# Designing a minibinder against a bacterial DUF3892 domain-containing protein

The target, a DUF3892 domain-containing protein: MSEHQVLCINKSNRQSAHERITHIGGKNPDGASWKLTQQDAISGIESGKWKFYVNAGGHSVWVIVAVSASGNKYLKTQNDGEQPNNLLSLPECA

The starting minibinder: MKLSKLERRVLAMMREAERELKTSRSDAARFEASQYYYLARRYLRNGGSKRLPEFFLRALRKRGYL

Predicted structure:
């Protein structure tokens, strides 16, 4: 299992917070950028291949898979409530 | 300088990852390849002195390098 910092997201125009995030992204230690769809990131987490974290308020929090009231999977951090606010506060990926 | 057996296998994986970075259209595949490339290069630059993470060793075994 590899661990990766999320530095950016991409968003859609959807009103629902759990559907708004379309991608997460970051940089490898060698400086190369990466970007994954939310679905690919969820798949990597659930298969045990990848872990993601966000630096929020000077400390790292894990990204986890949550299930919405309608049964759809989405990403949030462990410290978030129902909405993925730590992820939504990140800048847009280039 | 003579590479160890493990170093030769890690080099092969680095070259495979490099090819995948150049040719893959999948973001997930490129993401995985970039991790294998970085770790392989780091291991070889340090003369095999750094430990490889368990997921990298598992990938070597799955590909038949171990």
């Amino acid at each position: 299992m590899s661990e990766h910092q999320v530095l950016c997201i991409n968003k859609s125009n959807r009103q629902s917070a759990h559907e708004r995030i379309t991608h997460i992204g970051g940089k490898n230690p060698d400086g190369a950028s990466w970007k994954l769809t939310q679905q690919d990131a969820i798949s990597g987490i659930e298969s045990g291949k990848w872990k993601f974290y966000v630096n929020a308020g000077g400390h790292s929090v894990w990204v986890i898979v949550a299930v919405s009231a309608s049964g759809n999977k989405y990403l949030k951090t462990q410290n978030d409530g129902e909405q993925p606010n730590n992820l939504l506060s990140l800048p847009e990926c280039a | 300088m003579k590479l160890s057996k493990l170093e030769r296998r890690v080099l092969a994986m680095m070259r495979e990852a490099e090819r995948e970075l150049k040719t893959s259209r999948s973001d997930a595949a490129r993401f995985e390849a970039s991790q294998y490339y970085y770790l392989a290069r780091r291991y070889l630059r340090n003369g095999g002195s750094k430990r490889l993470p368990e997921f990298f060793l598992r990938a070597l075994r799955k590909r038949g390098y171990l």

Every structure and effect described here comes from comparing computed models, not from measurement.

## Helix 2 and its surroundings

The first swap is D27S, in binder helix 2, where Asp27 only grazes target Lys35 and Leu36. If the binder undergoes this swap, its complex with the target is predicted to form more readily, so the variant becomes the running best.

Ser27 rests against target Leu36 and hydrogen-bonds to Asp40 and the backbone of Thr37. The backbone of binder Ala28 also gains a hydrogen bond to target Asp40. A small hydroxyl probably suits a spot where a carboxylate would face another negative charge.

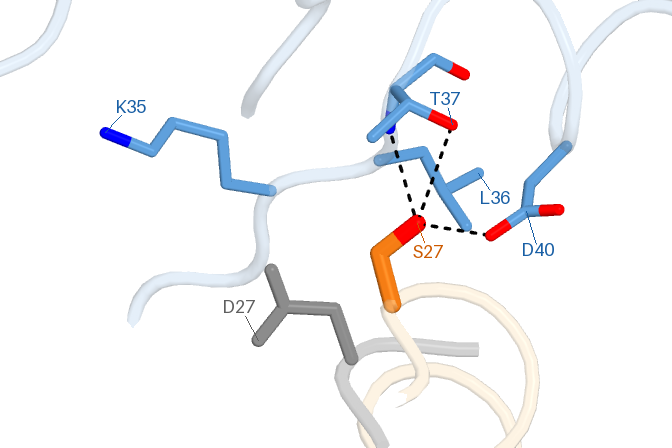
D27S, with the old side chain in gray, the new one in orange, and target Lys35, Leu36, Thr37 and Asp40 in blue. These views use one predicted model apiece and draw its polar contacts as dashes; a bond that most other predictions lack is treated as absent in the text.

Y37R+K50V changes binder Tyr37 in helix 2 and Lys50 in a loop, neither in steady contact with the target. Set against the running best, its predicted binding is judged better, and both swaps carry forward. Arg37 just brushes target Ala32 and Val50 stays clear, so the contacts do little to explain the gain.

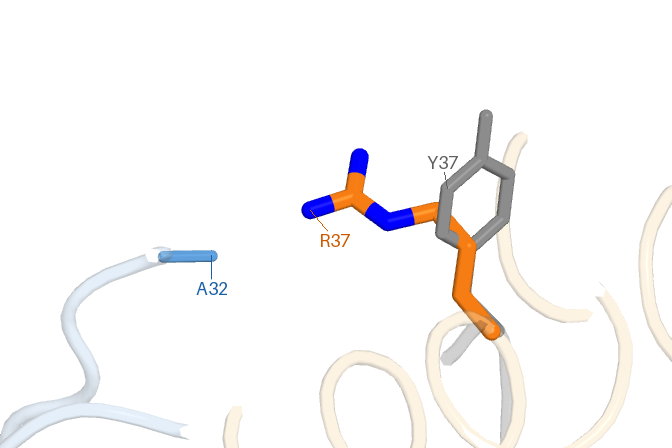
Y37R beside target Ala32.

A29V+L60M alters binder Ala29 in helix 2 and Leu60 in helix 3, which also lack steady target contacts. The bottom line is improved predicted binding, and this variant becomes the running best. Neither new residue engages the target. An effect on the binder's own packing is possible, but neither swap can be credited alone.

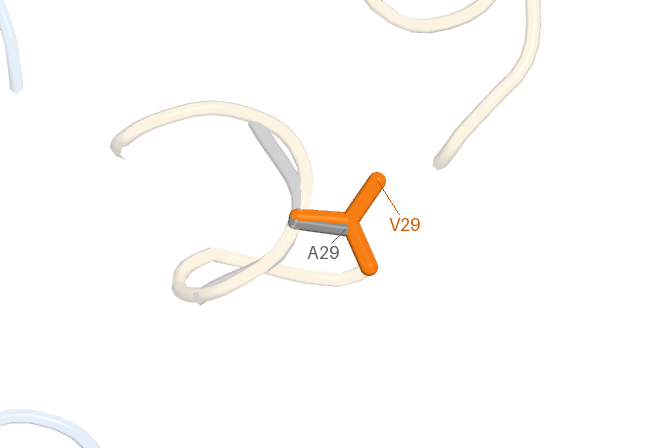
A29V, with no target residue near enough to draw.

## The contacts around target Leu36, Pro29 and Trp50

S27F+F31Q replaces binder Ser27, with its hydrogen bonds to target Thr37 and Asp40, and binder Phe31, which nestles among target His4, Trp34, Leu36, Trp50 and Phe52. The computed binding call is a large loss, and the variant is dropped. It has no reliable placement on the target. Crowding at position 27 or a polar amide in a largely aromatic pocket could each be responsible.

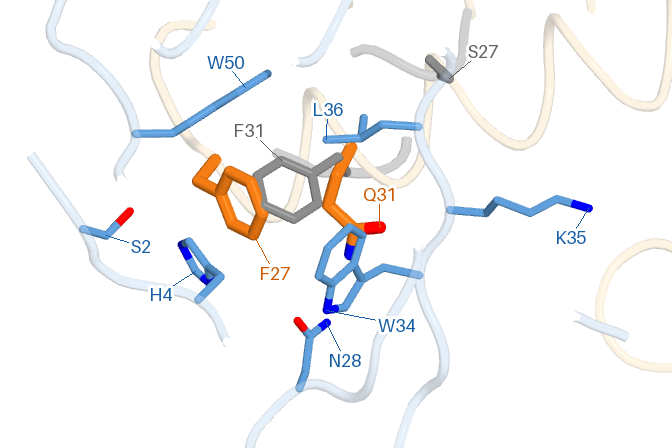
S27F+F31Q among target residues including His4, Trp34, Lys35, Leu36 and Trp50.

S27A removes only the hydroxyl that links binder Ser27 to target Thr37 and Asp40. In that event, predicted affinity falls steeply, so serine stays. Ala27 merely skims target Lys35 and Leu36, and the backbone bond from binder Ala28 to target Asp40 also disappears. Small size is apparently not enough: the hydroxyl seems to pin this end of the helix in place.

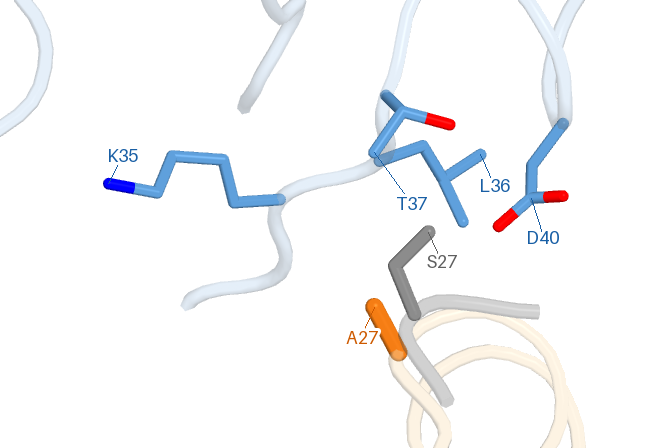
S27A with target Lys35, Leu36, Thr37 and Asp40.

Y38A+F55S removes two binder rings: Tyr38, which lies against target Pro29 and Asp30, and Phe55 in helix 3, which leans on target Ser2. With these swaps, the complex is expected to form far less readily, and neither is kept.

Ala38 retains target Asp30 but loses Pro29, and Ser55 hardly reaches target Met1 and Ser2. A new salt bridge from binder Arg41 to target Asp30 apparently cannot replace the lost packing.

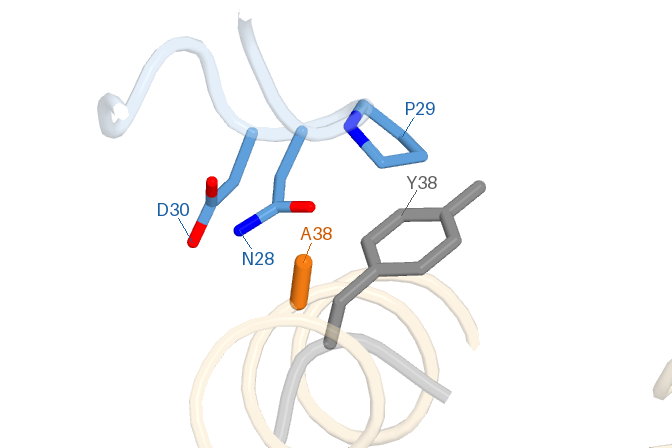
Y38A with target Asn28, Pro29 and Asp30.

E32W replaces binder Glu32, which forms a salt bridge with target Lys49 and lies against Trp50. Compared with the running best, its modelled binding is judged far worse, and it is set aside. No dependable bound arrangement emerges. Tryptophan cannot make the charge pair, and its bulk may be an additional problem.

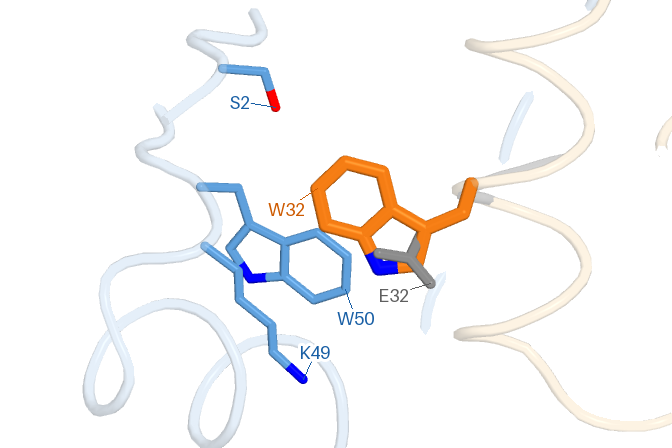
E32W with target Ser2, Lys49 and Trp50.

Y38N+M60L takes the binder's Tyr38 ring off target Pro29 and Asp30 and returns binder Met60, which has no steady target contact, to leucine. The bottom line is much poorer predicted binding, and the running best stands. The variant cannot be placed with confidence. Losing the ring is a plausible cause, though position 60 may contribute.

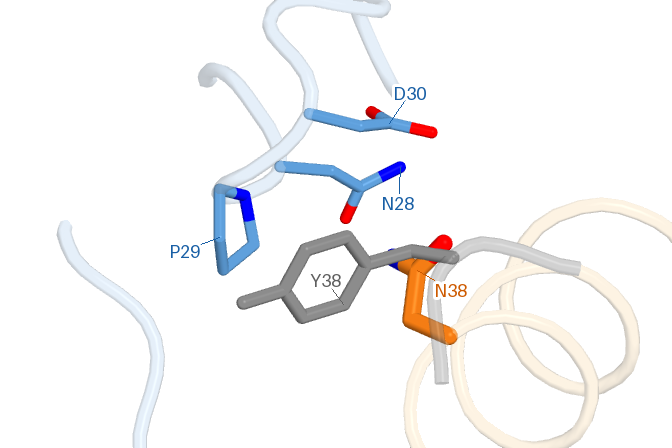
Y38N with target Asn28, Pro29 and Asp30.

F31A+R37Y cuts binder Phe31, seated in the target's aromatic pocket, down to a methyl group, and restores tyrosine where binder Arg37 brushes target Ala32. The predicted call is a large loss, so both swaps are discarded. Again the bound position is uncertain. An emptied pocket is the likelier explanation, but the pairing does not isolate it.

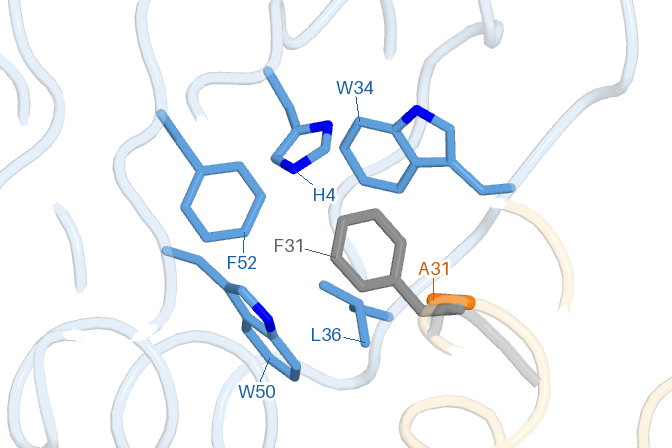
F31A, laid onto the earlier design's pose, with target His4, Trp34, Leu36, Trp50 and Phe52.

## Along helix 2, between the target's Pro29 loop and Asp40

Y38A now appears alone, shortening the binder side chain that covers target Pro29 and Asp30. In this event, affinity is expected to decrease, and tyrosine is retained.

As before, Ala38 touches only target Asp30, which gains a salt bridge to binder Arg41. Aromatic rings pack well against proline, and that contact is probably what is missed. The loss is milder than with Y38A+F55S, suggesting that serine at binder position 55 carries its own cost.

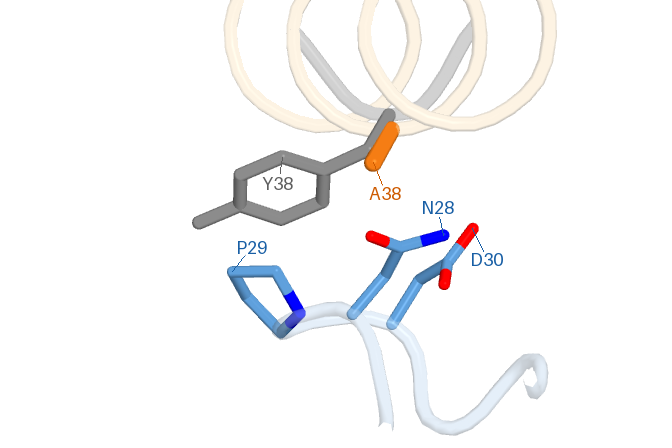
Y38A beside target Asn28, Pro29 and Asp30.

S27A+L39A removes the binder hydroxyl bonded to target Thr37 and Asp40 and trims binder Leu39, which makes no lasting target contact. If the binder takes both swaps, the modelled complex forms far less readily, and the pair is rejected. The hydrogen bonds from binder positions 27 and 28 vanish, and binder Glu32 no longer rests on target Trp50. Since S27A alone is very costly, little can be concluded about L39A.

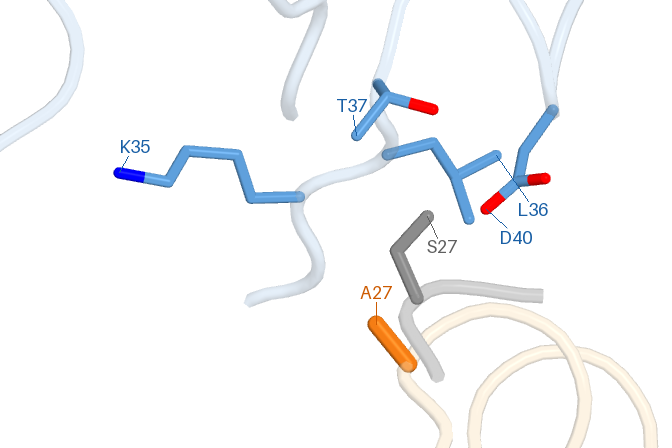
S27A beside target Lys35, Leu36, Thr37 and Asp40.

Q35N shortens binder Gln35, which touches target His4 and hydrogen-bonds to Asn28. Weighed against the running best, its predicted binding is judged about equivalent, and Gln35 stays.

Asn35 keeps the contact with target His4 but loses the hydrogen bond. Meanwhile, the backbone of binder Ser34 bonds to target Asn28 and binder Phe55 picks up target Met1, which may offset that loss.

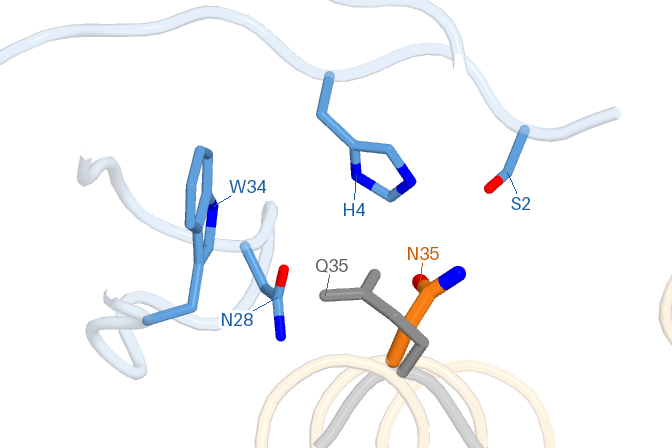
Q35N with target Ser2, His4, Asn28 and Trp34.

Y38A+F55H changes binder Tyr38, over target Pro29 and Asp30, and binder Phe55, against target Ser2. The bottom line is poorer computed binding, and neither swap carries forward.

Ala38 again loses target Pro29 while binder Arg41 pairs with target Asp30. His55 still meets target Ser2, but binder Glu32 loses its salt bridge to target Lys49. The outcome resembles that of Y38A alone, so a ring at position 55 may stand in for phenylalanine better than serine does.

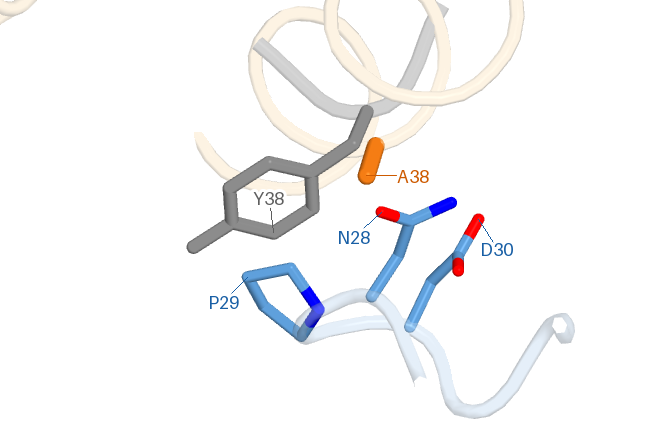
Y38A near target Asn28, Pro29 and Asp30.

V29A+Y38N reverts binder Val29, which has no steady target partner, and puts an amide where binder Tyr38 meets target Pro29 and Asp30. The modelled binding call is a heavy loss, leaving the running best unchanged. No trustworthy placement results. Both Asn38 variants fare worse than Y38A alone, but each also undoes part of A29V+L60M, so asparagine cannot be assigned all the blame.

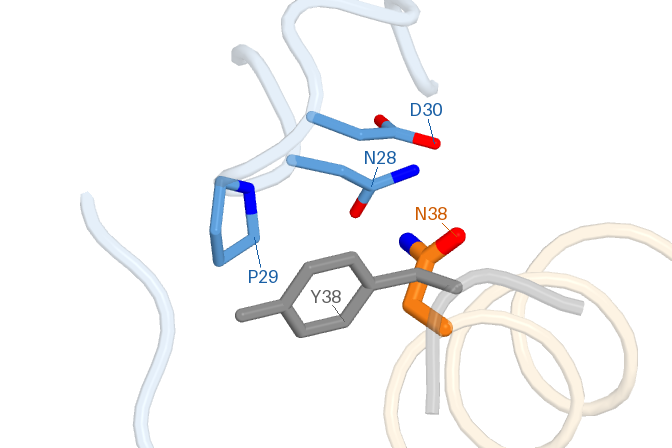
Y38N near target Asn28, Pro29 and Asp30.

## The binder's helix 1 and loop

L21R+V50K places positive charges at binder Leu21 in helix 1 and Val50 in the loop, neither of which holds on to the target. With this pair, predicted affinity decreases, and the variant is dropped. The new residues make no steady target contacts either, so the interface offers no explanation.

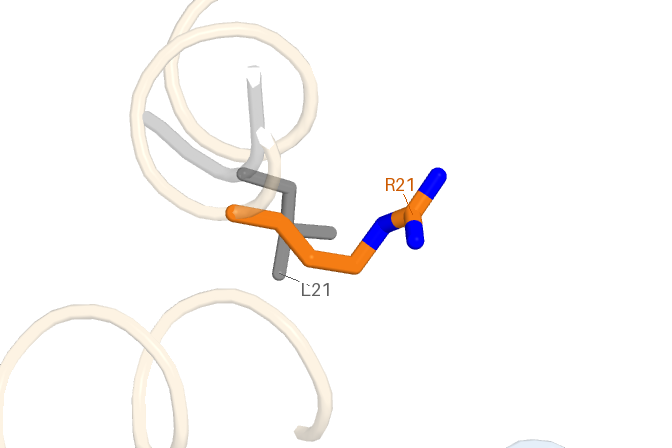
L21R, with no target residue close enough to show.

## The surface from target Asp40 to Trp50

S27Q puts a longer polar side chain where binder Ser27 touches target Leu36 and bonds to Thr37 and Asp40. If the binder undergoes this swap, the complex is predicted to form less readily, so Ser27 remains.

Gln27 lies against target Lys35 and makes none of serine's hydrogen bonds. The bonds from binder Ala28 to target Asp40 and from binder Gln35 to target Asn28 also go, although binder Phe55 gains target Met1. The site seems to need its polar group close to the helix backbone.

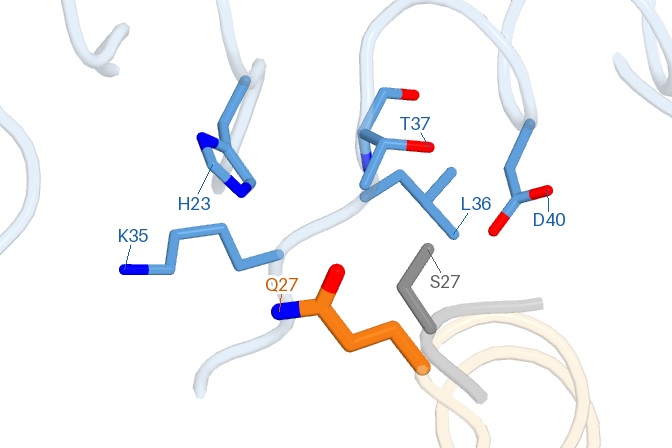
S27Q with target His23, Lys35, Leu36, Thr37 and Asp40.

A28V enlarges binder Ala28, which sits against target Asp40 and bonds to it through the backbone. Next to the running best, its computed binding is judged far worse, and alanine is kept. Val28 touches both target Asp40 and Trp50, but its backbone bond is lost, as is the bond from binder Ser27 to target Thr37. The branched side chain probably prevents the close approach these bonds require.

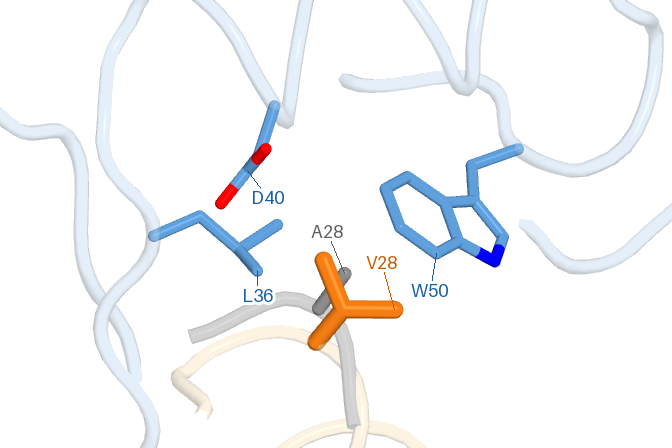
A28V with target Leu36, Asp40 and Trp50.

F31M puts a flexible hydrophobic chain where the binder's Phe31 ring contacts target His4, Trp34, Leu36, Trp50 and Phe52. The bottom line is far poorer predicted binding, and the swap is rejected.

Met31 keeps these partners except target Phe52. Binder Ser27 gives up target Leu36, Thr37 and Asp40 for a hydrogen bond to the Lys35 backbone, while target Trp50 gains packing from binder Ala28 and a hydrogen bond from binder Glu32. The flat ring thus seems both to fill the pocket and to position its neighbours.

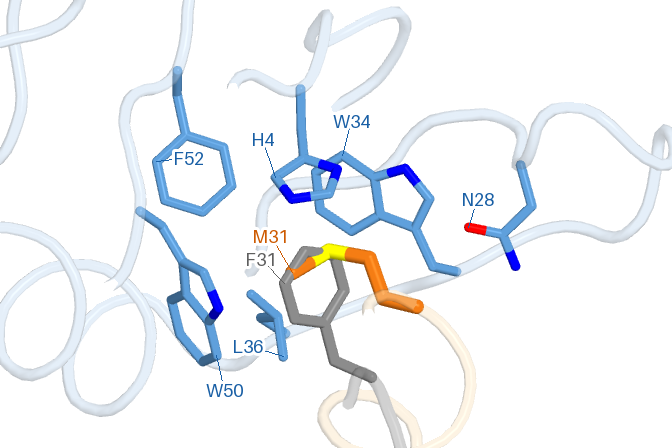
F31M with target His4, Asn28, Trp34, Leu36, Trp50 and Phe52.

E32L removes the charge of binder Glu32, which pairs with target Lys49 and rests on Trp50. In that event, affinity is expected to drop sharply, so glutamate stays. Leu32 preserves the contact with target Trp50 but cannot form the salt bridge, which suggests that packing alone is insufficient here.

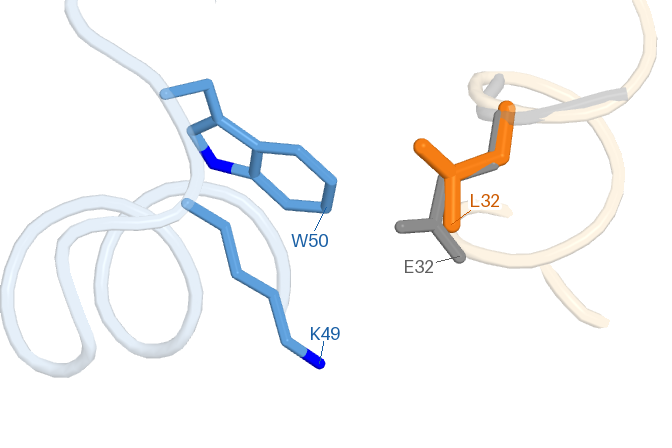
E32L with target Lys49 and Trp50.

## The whole interface

The best design overall carries D27S+A29V+Y37R+K50V+L60M. It is predicted to bind far better than the starting design, and its interface is modelled with confidence.

Its sequence: MKLSKLERRVLAMMREAERELKTSRSSAVRFEASQYRYLARRYLRNGGSVRLPEFFLRAMRKRGYL

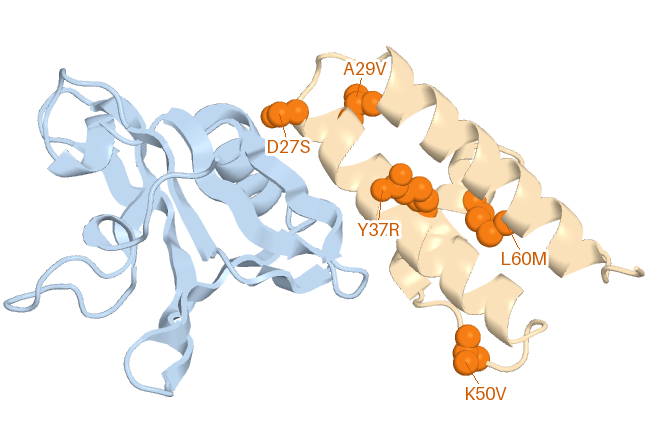
The final complex, with the target in pale blue, the binder in pale orange, and side chains that differ from the start as orange spheres.

The predictions favor an interface carried by binder helix 2. Phe31 supplies an aromatic ring for the pocket of target His4, Trp34, Leu36, Trp50 and Phe52. Binder Ser27 offers a short hydroxyl to target Thr37 and Asp40, helped by a small Ala28 beside it. Binder Glu32 brings a negative charge to target Lys49, and binder Tyr38 lays a ring over target Pro29 and Asp30.

Binder Ser34 and Gln35 hydrogen-bond to target Asn28, with asparagine tolerated at position 35, and a ring at binder position 55 appears preferable against target Ser2. Binder Val29, Arg37, Val50 and Met60 arrive in favorable pairs, though their individual roles are unresolved.

The predictions disfavor an acidic, longer or hydroxyl-free side chain at binder position 27, added bulk at 28, a hydrophobic replacement at 32, and loss of the ring at 31 or 38.